Designing a minibinder against an MmcB family DNA repair protein

The site on this MmcB family DNA repair protein from Alphaproteobacteria posed a mixed chemical problem. Its strands placed hydrophobic side chains beside charged ones, while neighboring loops presented prolines, a tryptophan and exposed backbone. A binder had to cover the nonpolar surface without leaving polar groups cut off from both water and a partner. All structures and binding outcomes described here were predicted by a computational model, not measured.

Target sequence: MLEPSERSADDRAAAKLTAETTRGVGRHLVSRGYAVLTEFTLANNRRADVIGLSDGGTFAIVEVKVSVADLRSDTKWPEYEDFCDRLYFAVPPGFPSERAPKRAGLIIADSWGGEIVREASEMGLHGSRRKALTLHFARAAAQRHQRLVDPRI

Starting binder sequence: SEEEIVEELRMKIRRYLFEEAKKGEKKGKNIDPLQQLLKEMNPMKSVEEFVKIYERIKKAVEELQ

Folding the sequences together gives this model.
């Protein structure tokens, strides 16, 4: 077990790496025509790290993992499969990619951007869930925008 | 400036490594060596550093054959 001061420094480093990887994912998805939200709460109360909505109405969810321990401790990631057409793990350069579940896609990302290096299988959302998720995404985006333009001081 | 040259080299080699990583993944190859090179390139600030890594890049790509 790390000493408290060492654990605090490790936590900051992991948080920074997570933010950098998430930024690269967002940049990549935007370049591919997705509208993007981060930390998006799904109807099952899980919070997706990144969710993208394509111009064709399809959803991609990206889960950011910055260490093997981070990946191993997440036993609930399959719960995202019911809320997207494509599911990816995103990892920073140097991550041991062989550890990422093969049935999901894989993105390598850093603060410069990212790239899909293994494409996800398309799972196909059921139409009623797609409609509900599209409405939820739109409302979340509008609510976040309103908070930006009229922030509570 | 050297900074502009370095950034252009970084982005070009980066694109190449991502393209080869995609190919390796489709073949079921282990792409971790390419990921490691990406990580090592990120802090590089000189053309000389990229020249020194060139043979490692070439070898890592060849091993994905």
């Amino acid at each position: 077990m790390l000493e408290p001061s060492e654990r605090s420094a490790d936590d900051r480093a992991a948080a920074k790496l997570t933010a950098e990887t998430t930024r690269g994912v967002g940049r990549h998805l935007v370049s591919r025509g997705y509208a993007v939200l981060t930390e998006f709460t799904l109807a099952n109360n899980r919070r997706a790290d990144v969710i993208g909505l394509s111009d064709g109405g399809t959803f991609a969810i990206v889960e950011v993992k910055v260490s093997v321990a981070d990946l191993r401790s997440d036993t609930k990631w399959p719960e995202y499969e019911d809320f997207c057409d494509r599911l990816y793990f995103a990892v920073p350069p140097g991550f041991p990619s062989e550890r990422a579940p093969k049935r999901a896609g894989l993105i390598i990302a850093d603060s410069w951007g990212g790239e899909i290096v293994r494409e996800a299988s398309e799972m196909g959302l059921h139409g009623s869930r797609r409609k509900a998720l599209t409405l939820h995404f739109a409302r979340a985006a509008a609510q976040r925008h309103q908070r930006l333009v009229d922030p509570r001081i | 400036s050297e900074e502009e040259i370095v950034e252009e080299l970084r982005m070009k080699i980066r694109r190449y490594l991502f393209e080869e990583a995609k190919k390796g993944e489709k073949k079921g190859k282990n792409i971790d060596p390419l990921q490691q090179l990406l990580k090592e390139m990120n802090p590089m600030k000189s053309v000389e550093e990229f020249v020194k890594i060139y043979e490692r890049i070439k070898k890592a790509v060849e091993e994905l054959q």

The 65-residue binder met the site with two helices and their connecting loop. Every residue numbered above 65 in this account belongs to the target. Each design was made from, and compared with, the best one so far, called the working design.

1. The first replacement was glutamate 25 to valine, in the binder's first helix. Glu25 had rested against target Val117 and formed a salt bridge with Arg118. The design outperformed the start in silico and became the working design. Val25 touched both residues without the salt bridge, suggesting that nonpolar contact was worth more here than an ion pair.

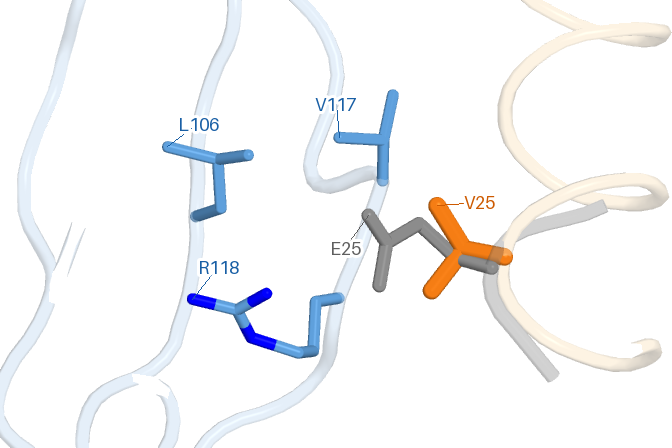
Binder glutamate 25 (gray) to valine (orange), with target Leu106, Val117 and Arg118 in blue. Here and below, any dashes link polar atoms that lie close in one sampled model; some don't hold up in repeat predictions, and the text doesn't count them.

2. Phenylalanine 18 to tyrosine altered a first-helix ring that lay on target Ile108, Gly114 and Glu115. The replacement was computed to be unfavorable and was dropped. Tyr18 had the same neighbors, so its hydroxyl may have given up water without finding a hydrogen-bond partner.

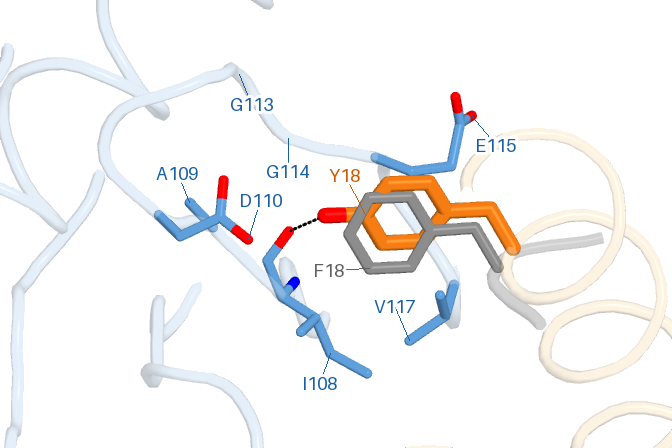
Binder phenylalanine 18 to tyrosine, with target Ile108, Gly114 and Glu115.

3. In the second helix came glutamine 35 to tyrosine. Gln35 had hydrogen-bonded to target Ser97 and the backbone of Pro92, Gly94 and Phe95, while touching Pro93 and Ile108. This design underperformed in silico and was set aside. Tyr35 reached Ile108 and Val117 but made none of those bonds, and its ring probably fitted the loop poorly.

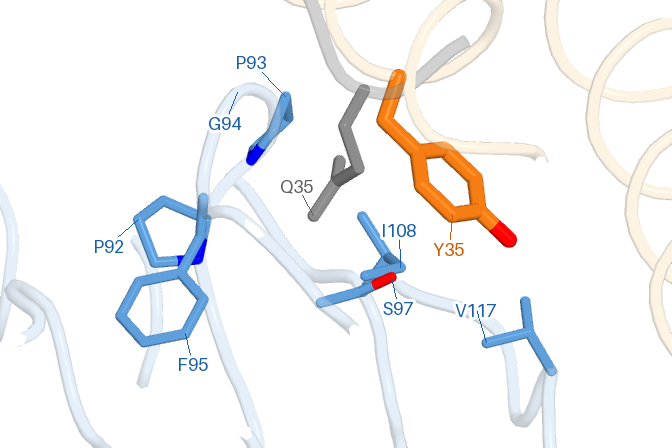
Binder glutamine 35 to tyrosine, with target Pro92 through Phe95, Ile108 and Val117.

4. Arginine 10 to lysine changed a first-helix side chain that leaned on target Trp112. The result was computed to be unfavorable, so arginine stayed. Lys10 kept the charge but found no lasting contact. Arginine's flat guanidinium group likely suited the tryptophan ring better than a compact amine did.

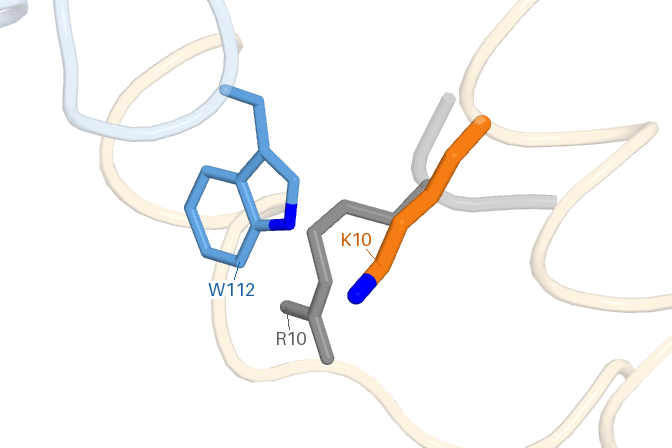
Binder arginine 10 to lysine, with target Trp112.

5. Lysine 39 to glycine removed a second-helix side chain that had lain against target Pro93 and Gly94. The replacement was predicted to be advantageous and entered the working design. Gly39 only grazed those residues, while binder Asp32 gained a hydrogen bond to the backbone of target Glu98. Less bulk may have let the helix settle against the loop.

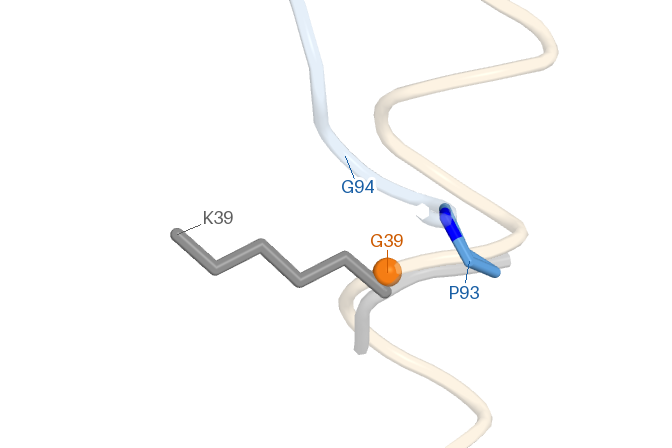
Binder lysine 39 to glycine, with target Pro93 and Gly94.

6. Phenylalanine 18 to tyrosine was tried in this new background, where Phe18 still touched target Ile108, Gly114 and Glu115. It again underperformed in silico and was not kept. The unchanged contacts offered no explanation, though the repeat was consistent with a poorly accommodated hydroxyl.

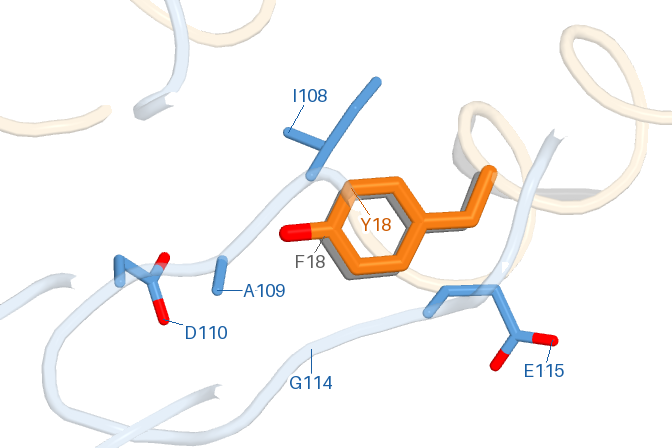
Binder phenylalanine 18 to tyrosine, with target Ile108, Asp110, Gly114 and Glu115.

7. Isoleucine 31 to methionine lengthened a second-helix residue that touched target Ser97. It was predicted to be severely damaging, and Ile31 remained. Met31 kept Ser97, reached Ile108 and Val117, and bonded to Glu98 through its own backbone. These gains did not explain the result, but ordering a flexible side chain may have been costly.

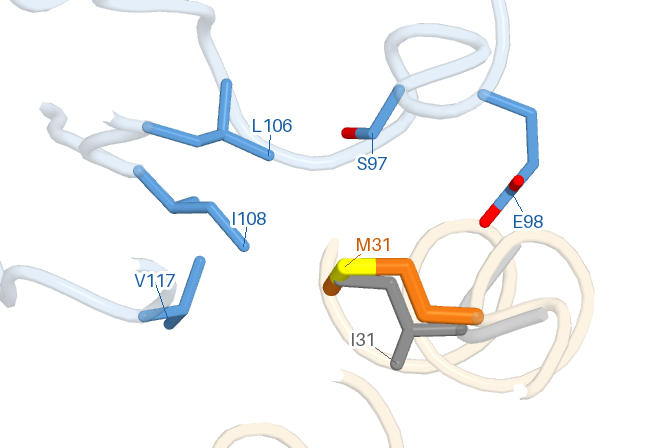
Binder isoleucine 31 to methionine, with target Ser97, Glu98, Ile108 and Val117.

8. Lysine 22 to glutamate reversed a charge on the first helix. Lys22 had lain along target Glu115 and Val117, forming a salt bridge with the former. The design underperformed by a wide margin in silico and was discarded. Glu22 retained only Val117, most likely because attraction to Glu115 had become repulsion.

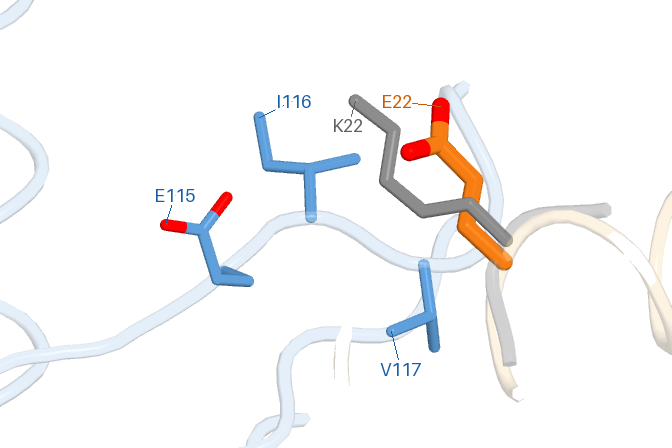
Binder lysine 22 to glutamate, with target Glu115, Ile116 and Val117.

9. Glutamate 3 to lysine was paired with asparagine 30 to serine. Glu3, in the first helix, had no stable target contact, and Asn30, in the loop, touched target Glu98. The pair was predicted to be tolerated, with no clear gain, and was not carried forward. Ser30 added a hydrogen bond to Glu98, Lys3 found no partner, and binder Arg10 left Trp112. Gains and losses may have canceled.

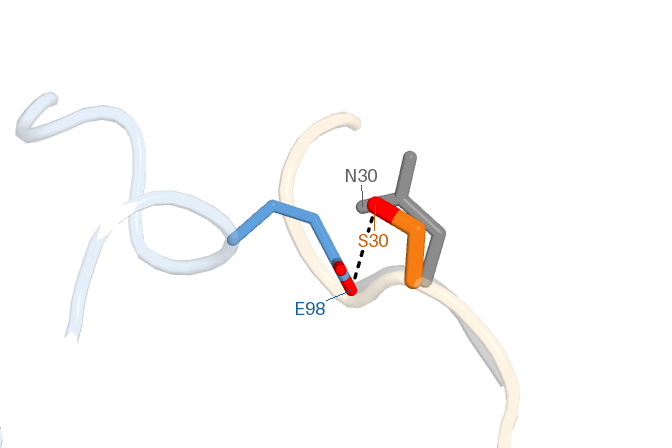
Binder asparagine 30 to serine, with target Glu98.

10. Glutamine 35 to serine shortened the residue that bonded to target Ser97 and the backbone of Pro92, Gly94 and Phe95. This was computed to be favorable and gave a new working design. Ser35 bonded only to Gly94, but binder Asp32 gained a hydrogen bond to Ser97, and binder Asn42 regained its starting contacts with Asp110 and Trp112. A smaller residue plausibly seated the whole helix better.

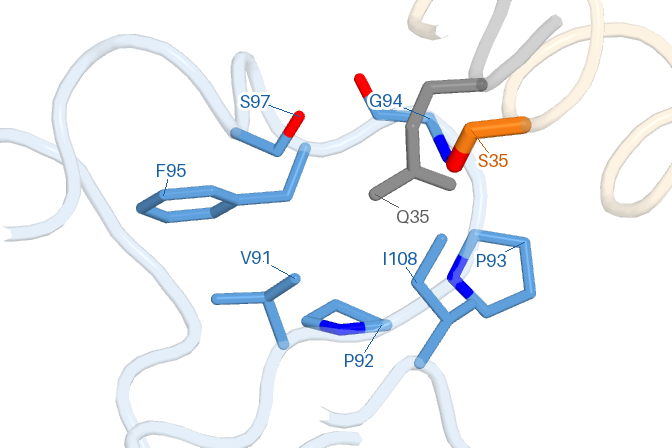
Binder glutamine 35 to serine, with target Pro92 through Phe95 and Ser97.

11. Serine 35 to valine came with glycine 39 to phenylalanine. Ser35 had bonded to target Gly94, and Gly39 had brushed Pro93. Together they were predicted to be highly damaging, and neither was kept. The binder could not be placed reliably, so its contacts were unknown. Crowding at the loop was a possible cause, but neither replacement could be blamed alone.

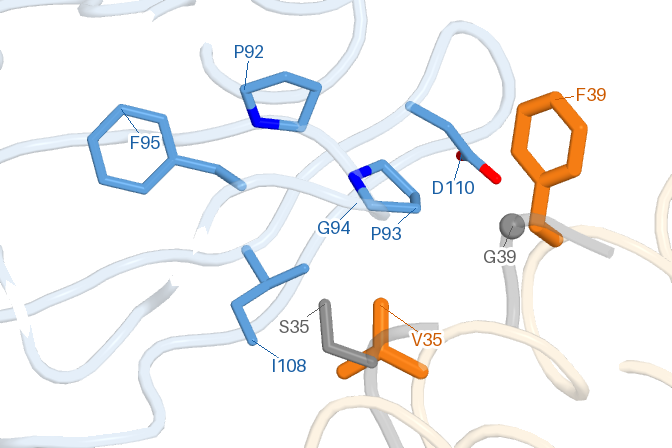
Binder serine 35 to valine and glycine 39 to phenylalanine, with target Pro92 through Phe95.

12. Serine 35 to asparagine put an amide where serine had bonded to the backbone of target Gly94. The design underperformed in silico, leaving Ser35 in place. Asn35 bonded to the backbone of Pro92, Gly94 and Phe95 and touched Pro93 and Ile108, much as glutamine had. Small size apparently mattered more than extra hydrogen bonds, which must first displace bonds to water.

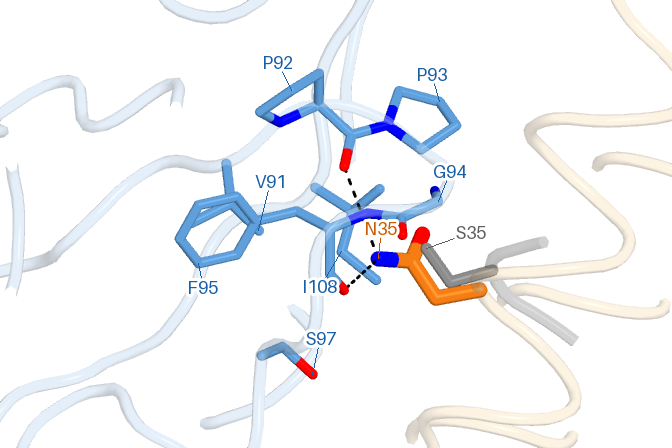
Binder serine 35 to asparagine, with target Pro92 through Phe95 and Ile108.

13. Glutamate 7 to lysine and glycine 24 to alanine both fell in the first helix. Glu7 had skimmed target Trp112, and Gly24 had no regular target partner. The pair outperformed the working design in silico and was adopted. Neither new residue held a target contact, although binder Phe18 and Ile31 now reached Val117 and binder Met11 left Trp112. Alanine may have steadied the helix, or lysine may have improved the charge balance, but their effects were not separated.

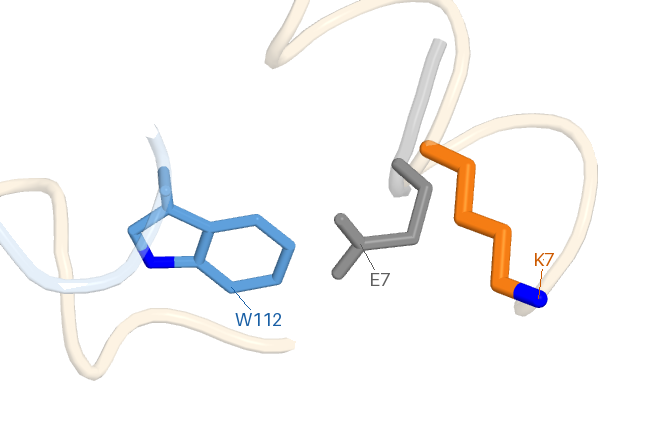
Binder glutamate 7 to lysine, with target Trp112.

14. Glycine 39 to proline changed a residue in faint contact with target Pro93. It was computed to be unfavorable, and glycine was retained. Pro39 rested on Pro93, but binder Ser35 lost its hydrogen bonds to Gly94. Proline lacks a backbone amide hydrogen and may have distorted the helix.

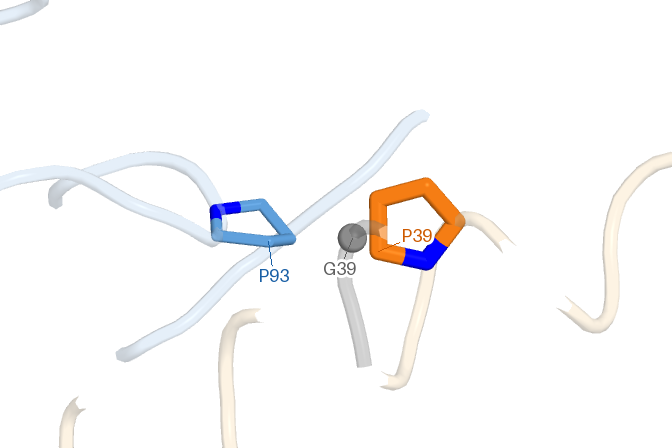
Binder glycine 39 to proline, with target Pro93.

15. Arginine 10 to isoleucine accompanied phenylalanine 18 to asparagine. Arg10 had touched target Trp112, and Phe18 had covered Ile108, Glu115 and Val117. The combination was computed to be strongly unfavorable and was dropped. Ile10 had no lasting contact, and Asn18 kept only Glu115. Lost packing at either position could have contributed.

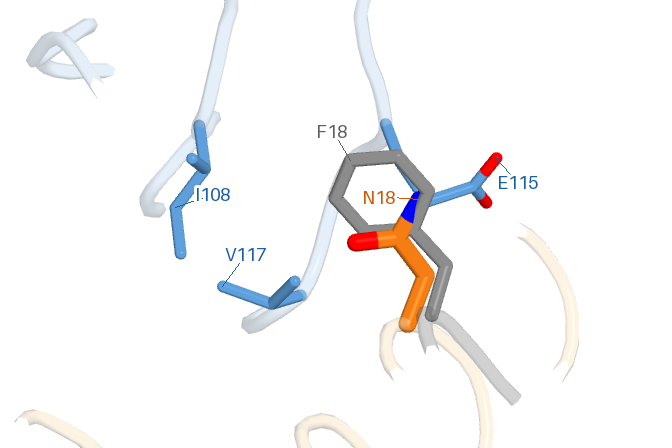
Binder phenylalanine 18 to asparagine, with target Ile108, Glu115 and Val117.

16. Arginine 10 to glutamine placed a neutral amide where arginine had met target Trp112. This design greatly underperformed in silico and was rejected. Gln10 made no steady contact, and binder Arg14 also slipped off Trp112. Together with the milder loss for lysine, this suggested a cation–π interaction, in which a positive group lies over an aromatic ring.

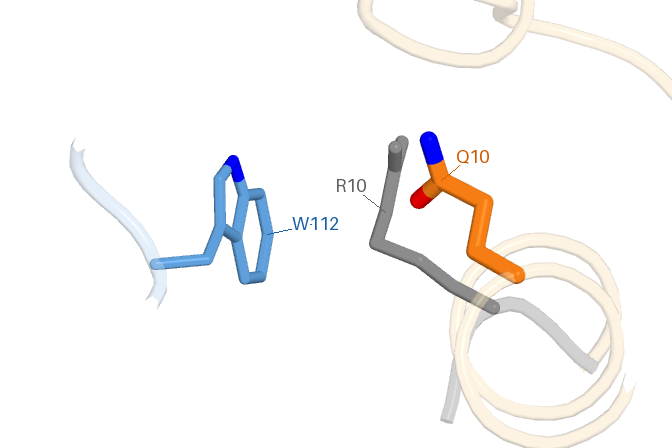
Binder arginine 10 to glutamine, with target Trp112.

Design 13 was the best overall and far outperformed the start in silico, with a confidently predicted interface. It carried glutamate 7 to lysine, glycine 24 to alanine, glutamate 25 to valine, glutamine 35 to serine and lysine 39 to glycine.

Final binder sequence: SEEEIVKELRMKIRRYLFEEAKKAVKKGKNIDPLSQLLGEMNPMKSVEEFVKIYERIKKAVEELQ

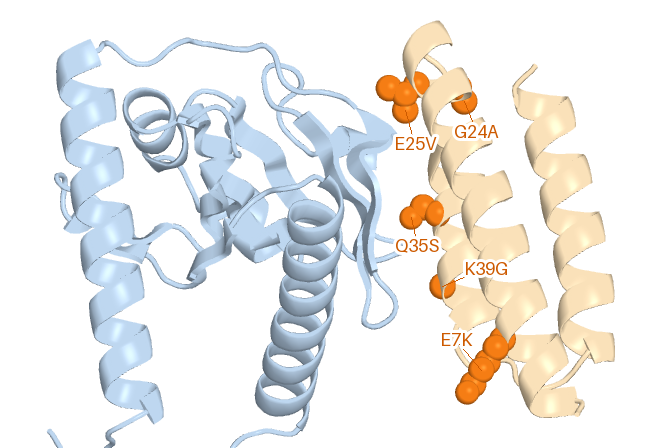
The final complex, with the target in pale blue, the binder in pale orange and side chains that differ from the start as orange spheres.

On the binder's first helix, the predictions favored arginine at position 10 against target Trp112, phenylalanine at 18 over Ile108 and Val117, positively charged lysine at 22 beside Glu115, and nonpolar valine at 25 against Arg118. On the second, they favored isoleucine at 31 and small residues facing the target's Pro93 and Gly94, namely serine at 35 and glycine at 39. Binder Arg14 and Asn42 engaged target Asp110, Asp32 bonded to Ser97, and Leu38 touched Pro93, but these positions were never varied. Lys7 and Ala24 were supported only as a pair.

The predictions disfavored lysine or glutamine at binder position 10, a ring hydroxyl at 18, a negative charge at 22, methionine at 31, larger residues at 35 and proline at 39. Added contacts alone were a poor guide, since beside the target's loop the preferred side chains were those that took up less room.